The starting design was a 63-residue minibinder that laid one strand along an exposed strand of its target, glycine cleavage system protein H from Bacteroidota, while two helices covered the neighbouring surface.

Target sequence: MIYYTTSHEWIHFQTIEATIGITSFRLAGVKQIKGIEFVRVYGFKKRREVLANIQFDNSRFQVRMPVDGNIISINDVDLLVSQNLLLTRPESEGWLVKILVSQPCPRTGLIPLEEYNSIIPLDQKGFPR

Starting binder: MPRYYIYFPRDDPPSAASPAIYRSAAKLQKAVEDIMKGSLSPDEVKARIRAELRRFNEELERQ

This is the structural model for those sequences.
Amino acid sequence: MIYYTTSHEWIHFQTIEATIGITSFRLAGVKQIKGIEFVRVYGFKKRREVLANIQFDNSRFQVRMPVDGNIISINDVDLLVSQNLLLTRPESEGWLVKILVSQPCPRTGLIPLEEYNSIIPLDQKGFPR
Amino acid sequence: MPRYYIYFPRDDPPSAASPAIYRSAAKLQKAVEDIMKGSLSPDEVKARIRAELRRFNEELERQ
């Protein structure tokens, strides 16, 4: 099950674990990622807490927890050794963290793909017109 | 660890970086290259690269 946020995080639930990353839409137009700063890695974070800052071009953007959870893994080695992994495969191999999901896990703010696609501009979805 | 950086030292000049940061990033790149060329297993390679990333971040904190 993959869900999205209006701040362009995705989350893939795999039983008691979940994988979190950012959408390709958020990275549209980005030429180069200069760095990734993970914030207070490993441990519990509340929904909406910053988990990472992505540095690109002359800009920076925050990635926030889609749900409460304990960060148990970061994709540090693959992101380091494959320089364009985040830009080219952000919704697959370019994941950022894995978490243990809190119990219970409210799904507040999570939307399915069809709803996510409806809130981003049509001309940026890549649909032919 | 309060912050943990993955830095991609391309040909771009870092806007806020110092020469010390460039030296630390170059050491990290060299270490990764040496680890990848060795005969370690995939799990050992991952553990070694992660250790080098930790060292890089400790150096950044001192700057």

Backbone hydrogen bonds tied binder residues P2, Y4, I6 and F8 to target residues R40, F38, I36 and K34. The binder's helices met a short target helix around D76, V77 and L80. All structures and binding effects described here were computed, so however plausible, they remain unmeasured predictions.

The first mutant, R10T, ranked better than the start and became the current lead. In the loop after the binder's strand, threonine rested against the target's Q32 just as arginine had. The contacts did not explain the gain, though a shorter side chain may have been easier to hold in place.

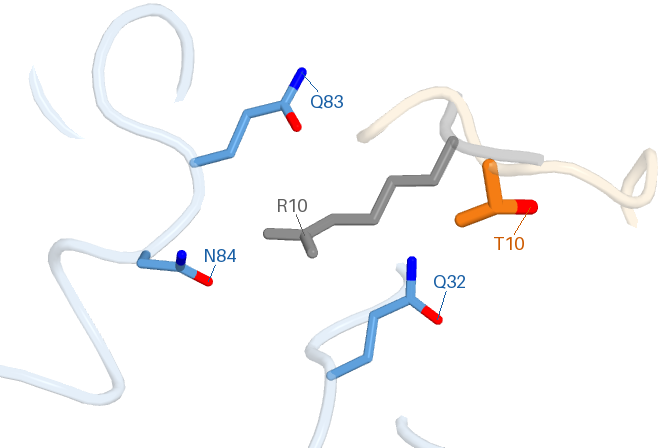
R10T near target Q32, Q83 and N84, with the old side chain in gray, the new one in orange and target residues in blue. Each close-up shows one of several predicted models, with close polar atoms joined by dashes; the text goes by what most predictions agree on, which may be fewer bonds.

P2R left the ranking essentially unchanged, and proline stayed. Both residues hydrogen-bonded to the target's R40 through the backbone, which probably made the side chain a minor matter.

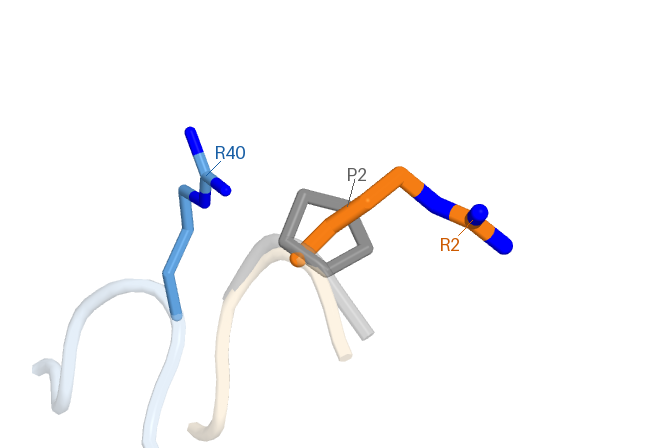
P2R beside target R40.

R50P ranked far worse. From the binder's second helix, arginine had formed a salt bridge with the target's D76 and leaned on V77; with proline, no reliable placement of the binder emerged. Proline removes the charge and tends to break helices, and either could have contributed.

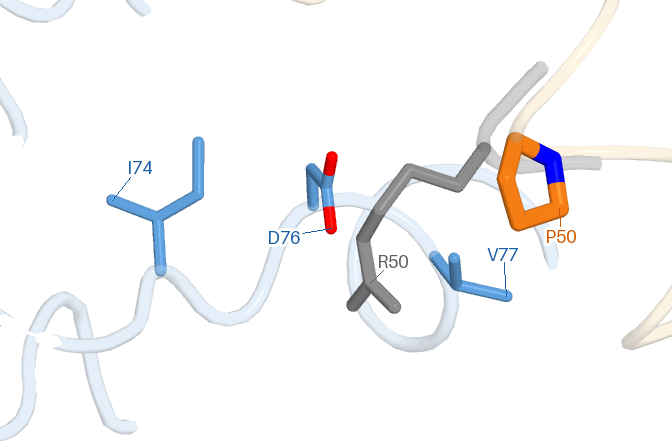
R50P with target I74, D76 and V77.

Y4F was predicted to destabilize the complex. This strand residue kept its backbone pairing and its ring's contact with target F38, I74 and D76, but lost the hydrogen bond to D76. The binder's I6 newly touched target L79, yet that apparently could not make up for the missing hydroxyl.

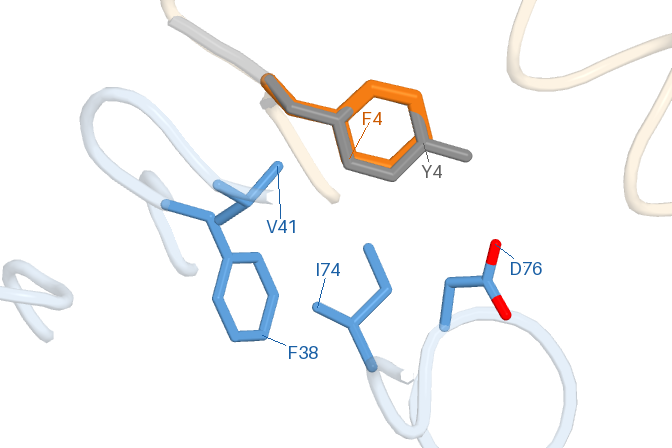
Y4F among target F38, V41, I74 and D76.

With R50Q, the binder was less likely to bind, by the model. Glutamine still reached the target's V77 and hydrogen-bonded to D76, but the salt bridge was gone. A neutral partner seemed to serve that aspartate less well than a positive one.

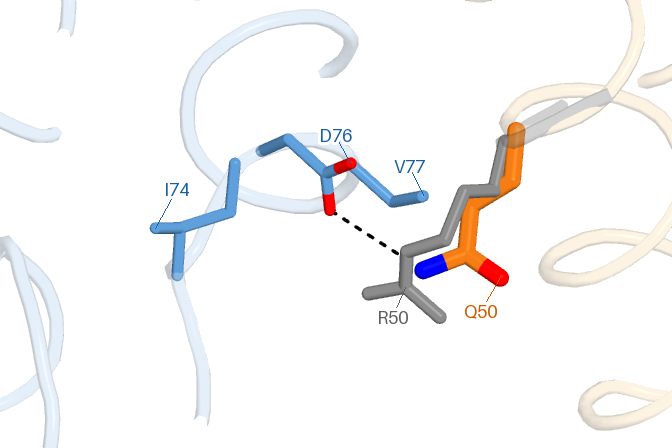
R50Q facing target I74, D76 and V77.

The mutant K46Y ranked far below the current lead. Lysine, in the binder's second helix, had lain against the target's V77. The tyrosine version could not be placed with confidence, leaving no trustworthy contacts to explain the drop.

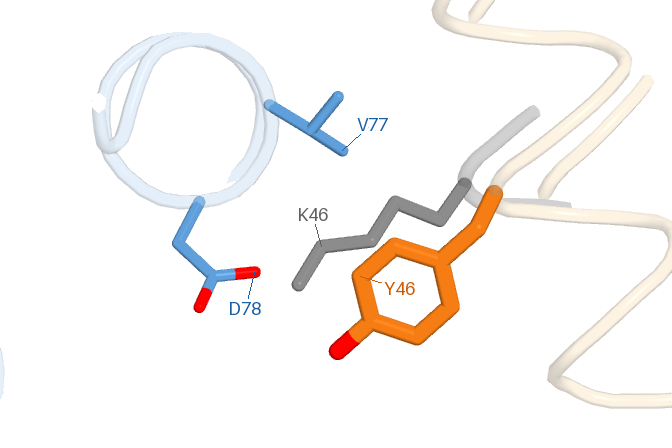
K46Y, laid onto the earlier design's pose, near target V77 and D78.

I6K was predicted to destabilize the complex greatly. From the middle of the binder's strand, isoleucine had nestled against target F38, D76 and L80, whereas lysine left the binding arrangement uncertain. Burying a charge in this largely greasy spot was probably costly, even with an aspartate nearby.

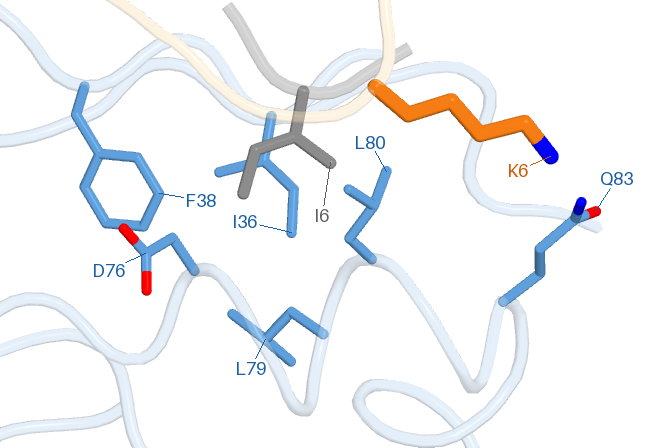
I6K amid target I36, F38, D76, L79, L80 and Q83.

K46F also ranked far worse. Lysine's contact with the target's V77 gave way to a complex with no dependable geometry. Both aromatic replacements had now fared badly in this lead, for reasons the contacts did not reveal.

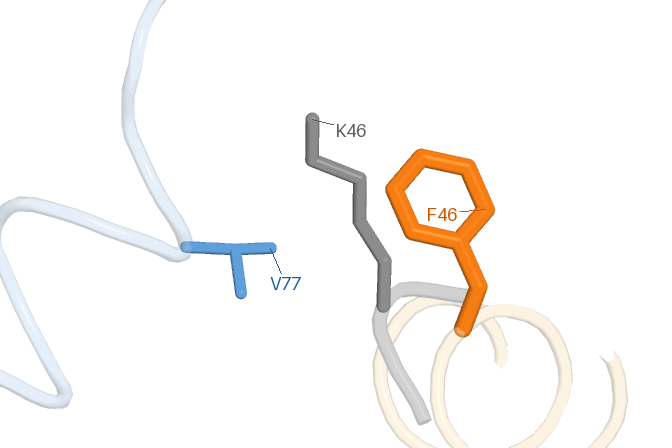
K46F, laid onto the earlier design's pose, beside target V77.

I6M made the binder much less likely to bind, by the model. Methionine kept isoleucine's contacts and added target L79, while the binder's M36 reached target V81, so the contacts alone did not account for the fall. Both lysine and methionine are long and flexible, which suggested that the site preferred isoleucine's compact, branched shape, a natural fit for strands.

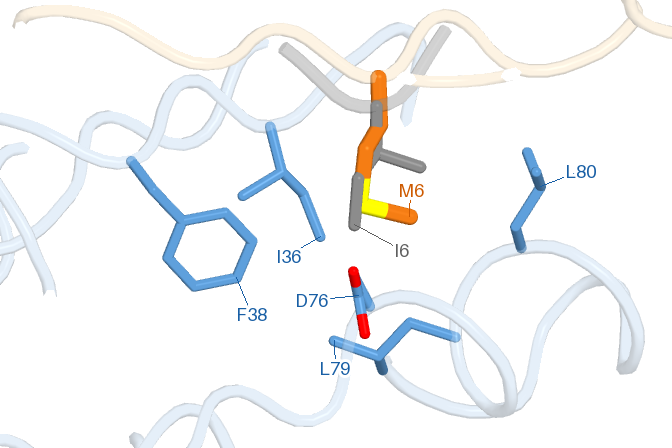
I6M with target I36, F38, D76, L79 and L80.

F8Y ranked worse. Phenylalanine, at the end of the binder's strand, had covered target I33 through I36 and L79, and paired with the backbone of K34. Tyrosine turned up instead against F38, I74 and D76, the site Y4 occupied in the lead, which implied that the strand had slid. Binder Q29 and M36 gained contacts with target Q83 and V81, but binder R3 lost its salt bridge to target E37. The added hydroxyl may have fitted poorly in the original pocket.

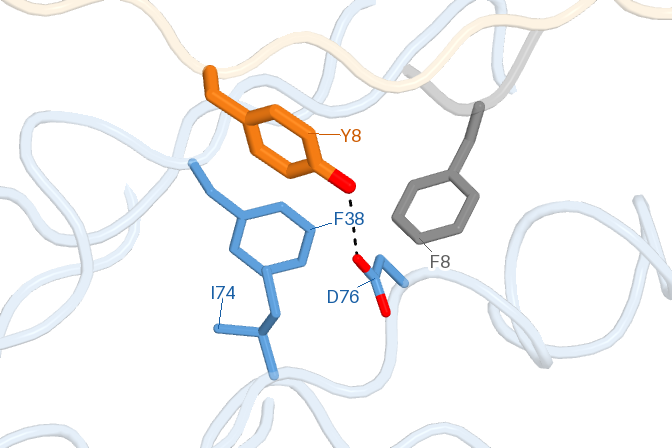
F8Y near target F38, I74 and D76, with the old binder laid onto the new pose.

For F8N, the prediction was a less stable complex. Asparagine hydrogen-bonded to the backbone of target I33 and touched Q83, but gave up the ring's broad packing and the pairing with K34. It was probably too small and polar to fill the pocket.

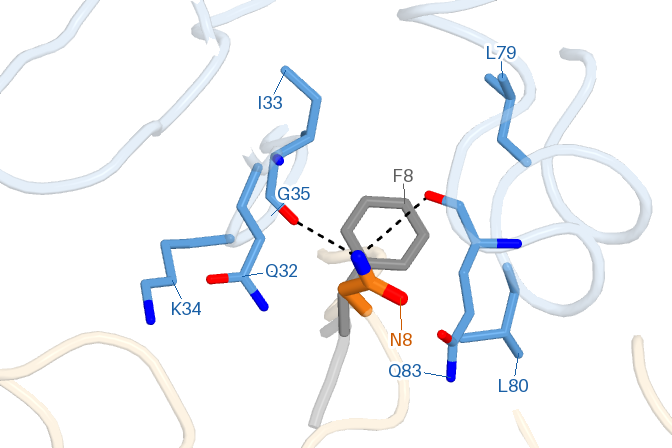
F8N with target Q32, I33, K34, G35, L79, L80 and Q83.

R50Y fell far down the ranking and yielded no convincing bound structure. Like proline and glutamine, tyrosine could not reproduce arginine's salt bridge to the target's D76, strengthening the case that a positive charge mattered here.

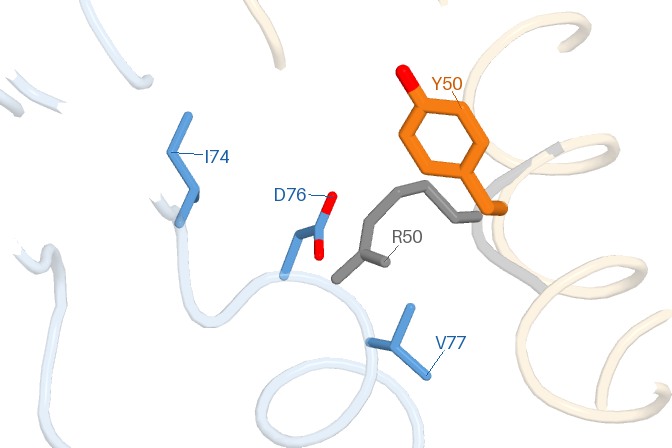
R50Y near target I74, D76 and V77.

M1R was less likely to bind, by the model. The binder's terminal methionine had only grazed target R40 and V41. Arginine brought a positive charge close to R40, and repulsion was the likely cost.

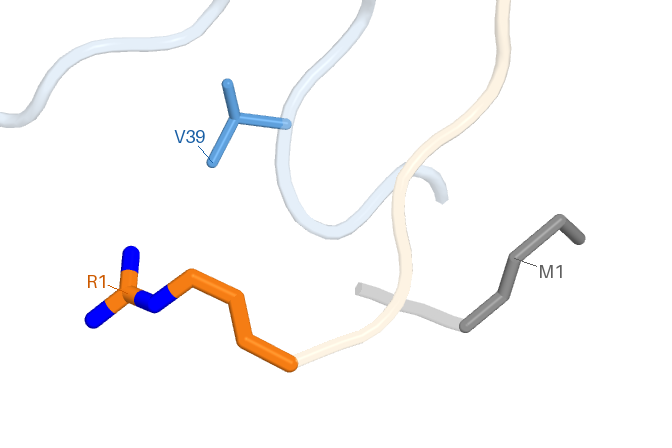
M1R near target V39, with the old binder laid onto the new pose.

V32A was predicted to stabilize the complex and joined R10T in the current lead. In the binder's first helix, valine had just brushed target L80 and V81, and alanine brushed only V81. The gains appeared elsewhere: binder Q29 hydrogen-bonded to the backbone of L80, M36 settled against V81, and D12 formed a backbone hydrogen bond with target K34. Trimming the side chain may have let the helix sit closer.

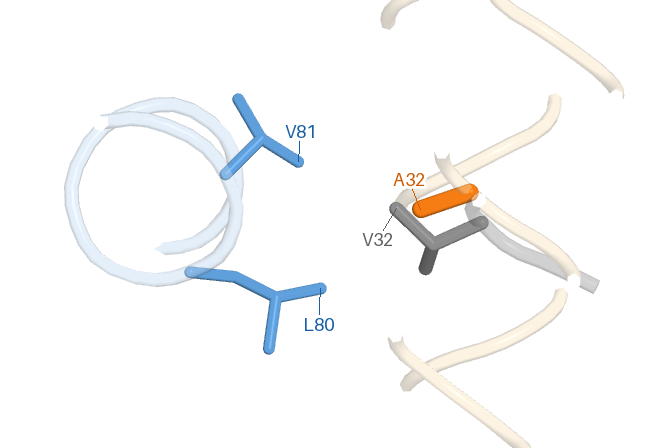
V32A opposite target L80 and V81.

K46Y, tried again on this lead, ranked about the same and was not kept. Tyrosine lay against the target's V77 as lysine had, although the binder's R50 lost some packing against target D76. The earlier K46Y mutant differed only in having V32, so tolerance for the ring seemed to depend on the rest of the binder.

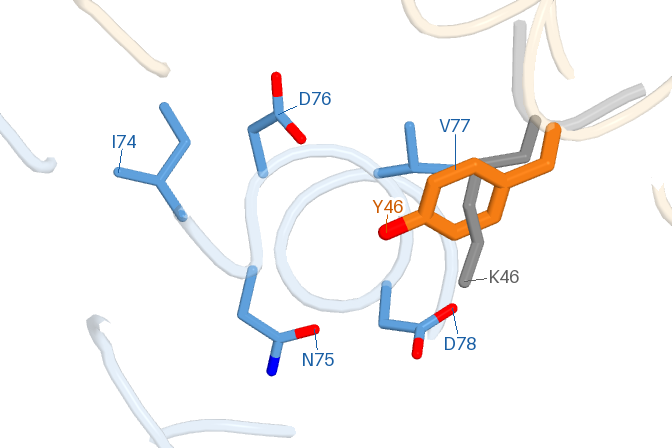
K46Y alongside target I74, N75, D76, V77 and D78.

F8W ranked better and was carried into the current lead. Tryptophan preserved phenylalanine's packing against target I33 through I36, L79 and L80, along with the pairing to K34. It also reached Q83 and hydrogen-bonded to the backbone at L79 and L80. Its indole plausibly offered the bulk that asparagine lacked and a better-placed donor than tyrosine's, though those two had been tried before V32A.

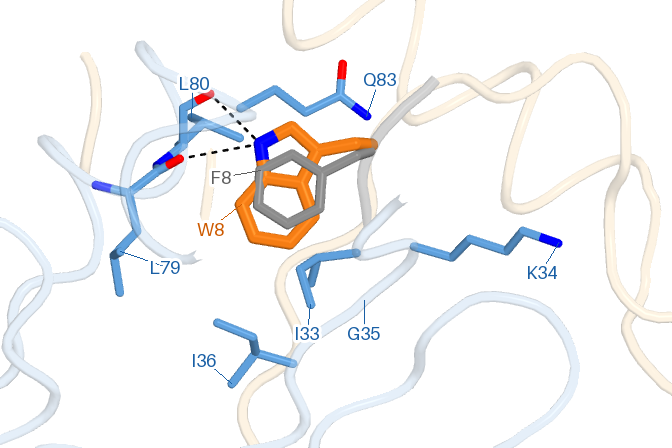
F8W among target I33, K34, G35, I36, L79, L80 and Q83.

D12E was predicted to destabilize the complex, so aspartate stayed. The backbone hydrogen bond to target K34 survived, but the binder's T10 lost a hydrogen bond it had been making to target Q32. The longer side chain may have nudged their shared loop.

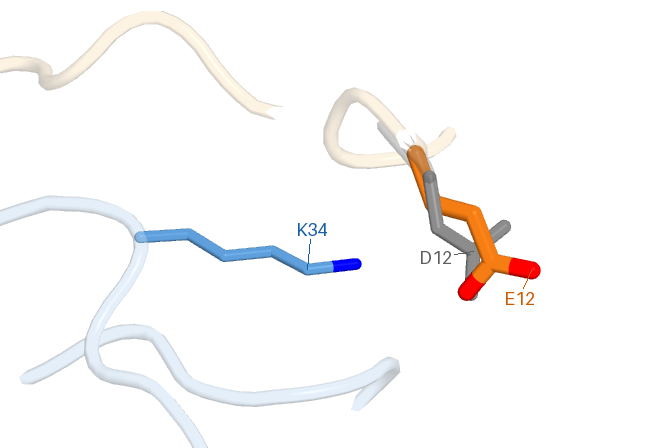
D12E beside target K34.

The best design combined R10T, V32A and F8W. It ranked far better than the start, and its interface was predicted with confidence.

Final binder: MPRYYIYWPTDDPPSAASPAIYRSAAKLQKAAEDIMKGSLSPDEVKARIRAELRRFNEELERQ

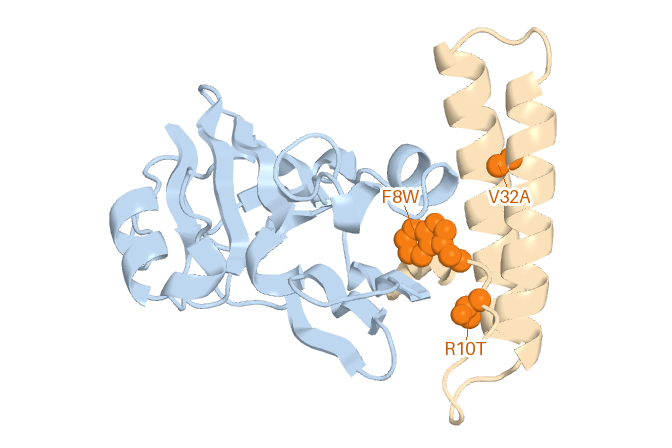
The final complex, with the target in pale blue, the binder in pale orange and the side chains that differ from the start as orange spheres.

Against this target, the predictions favored a binder strand paired along K34 to R40 and carrying three well-matched side chains: tyrosine at binder position 4 to hydrogen-bond with target D76, isoleucine at 6 against F38 and L80, and tryptophan at 8 to fill the pocket by I33, I36 and L79 while bonding to the target's backbone. On the binder's helices, they favored arginine at 50 for the salt bridge to D76 and a small residue at 32, opposite L80 and V81. In the loop, they preferred threonine at 10 and aspartate at 12.

The predictions weighed against losing the hydroxyl at binder position 4 or the charge at 50, long flexible side chains at 6, tyrosine or asparagine at 8, and a positive charge at 1 near the target's R40. Aromatic rings at 46 were at best neutral.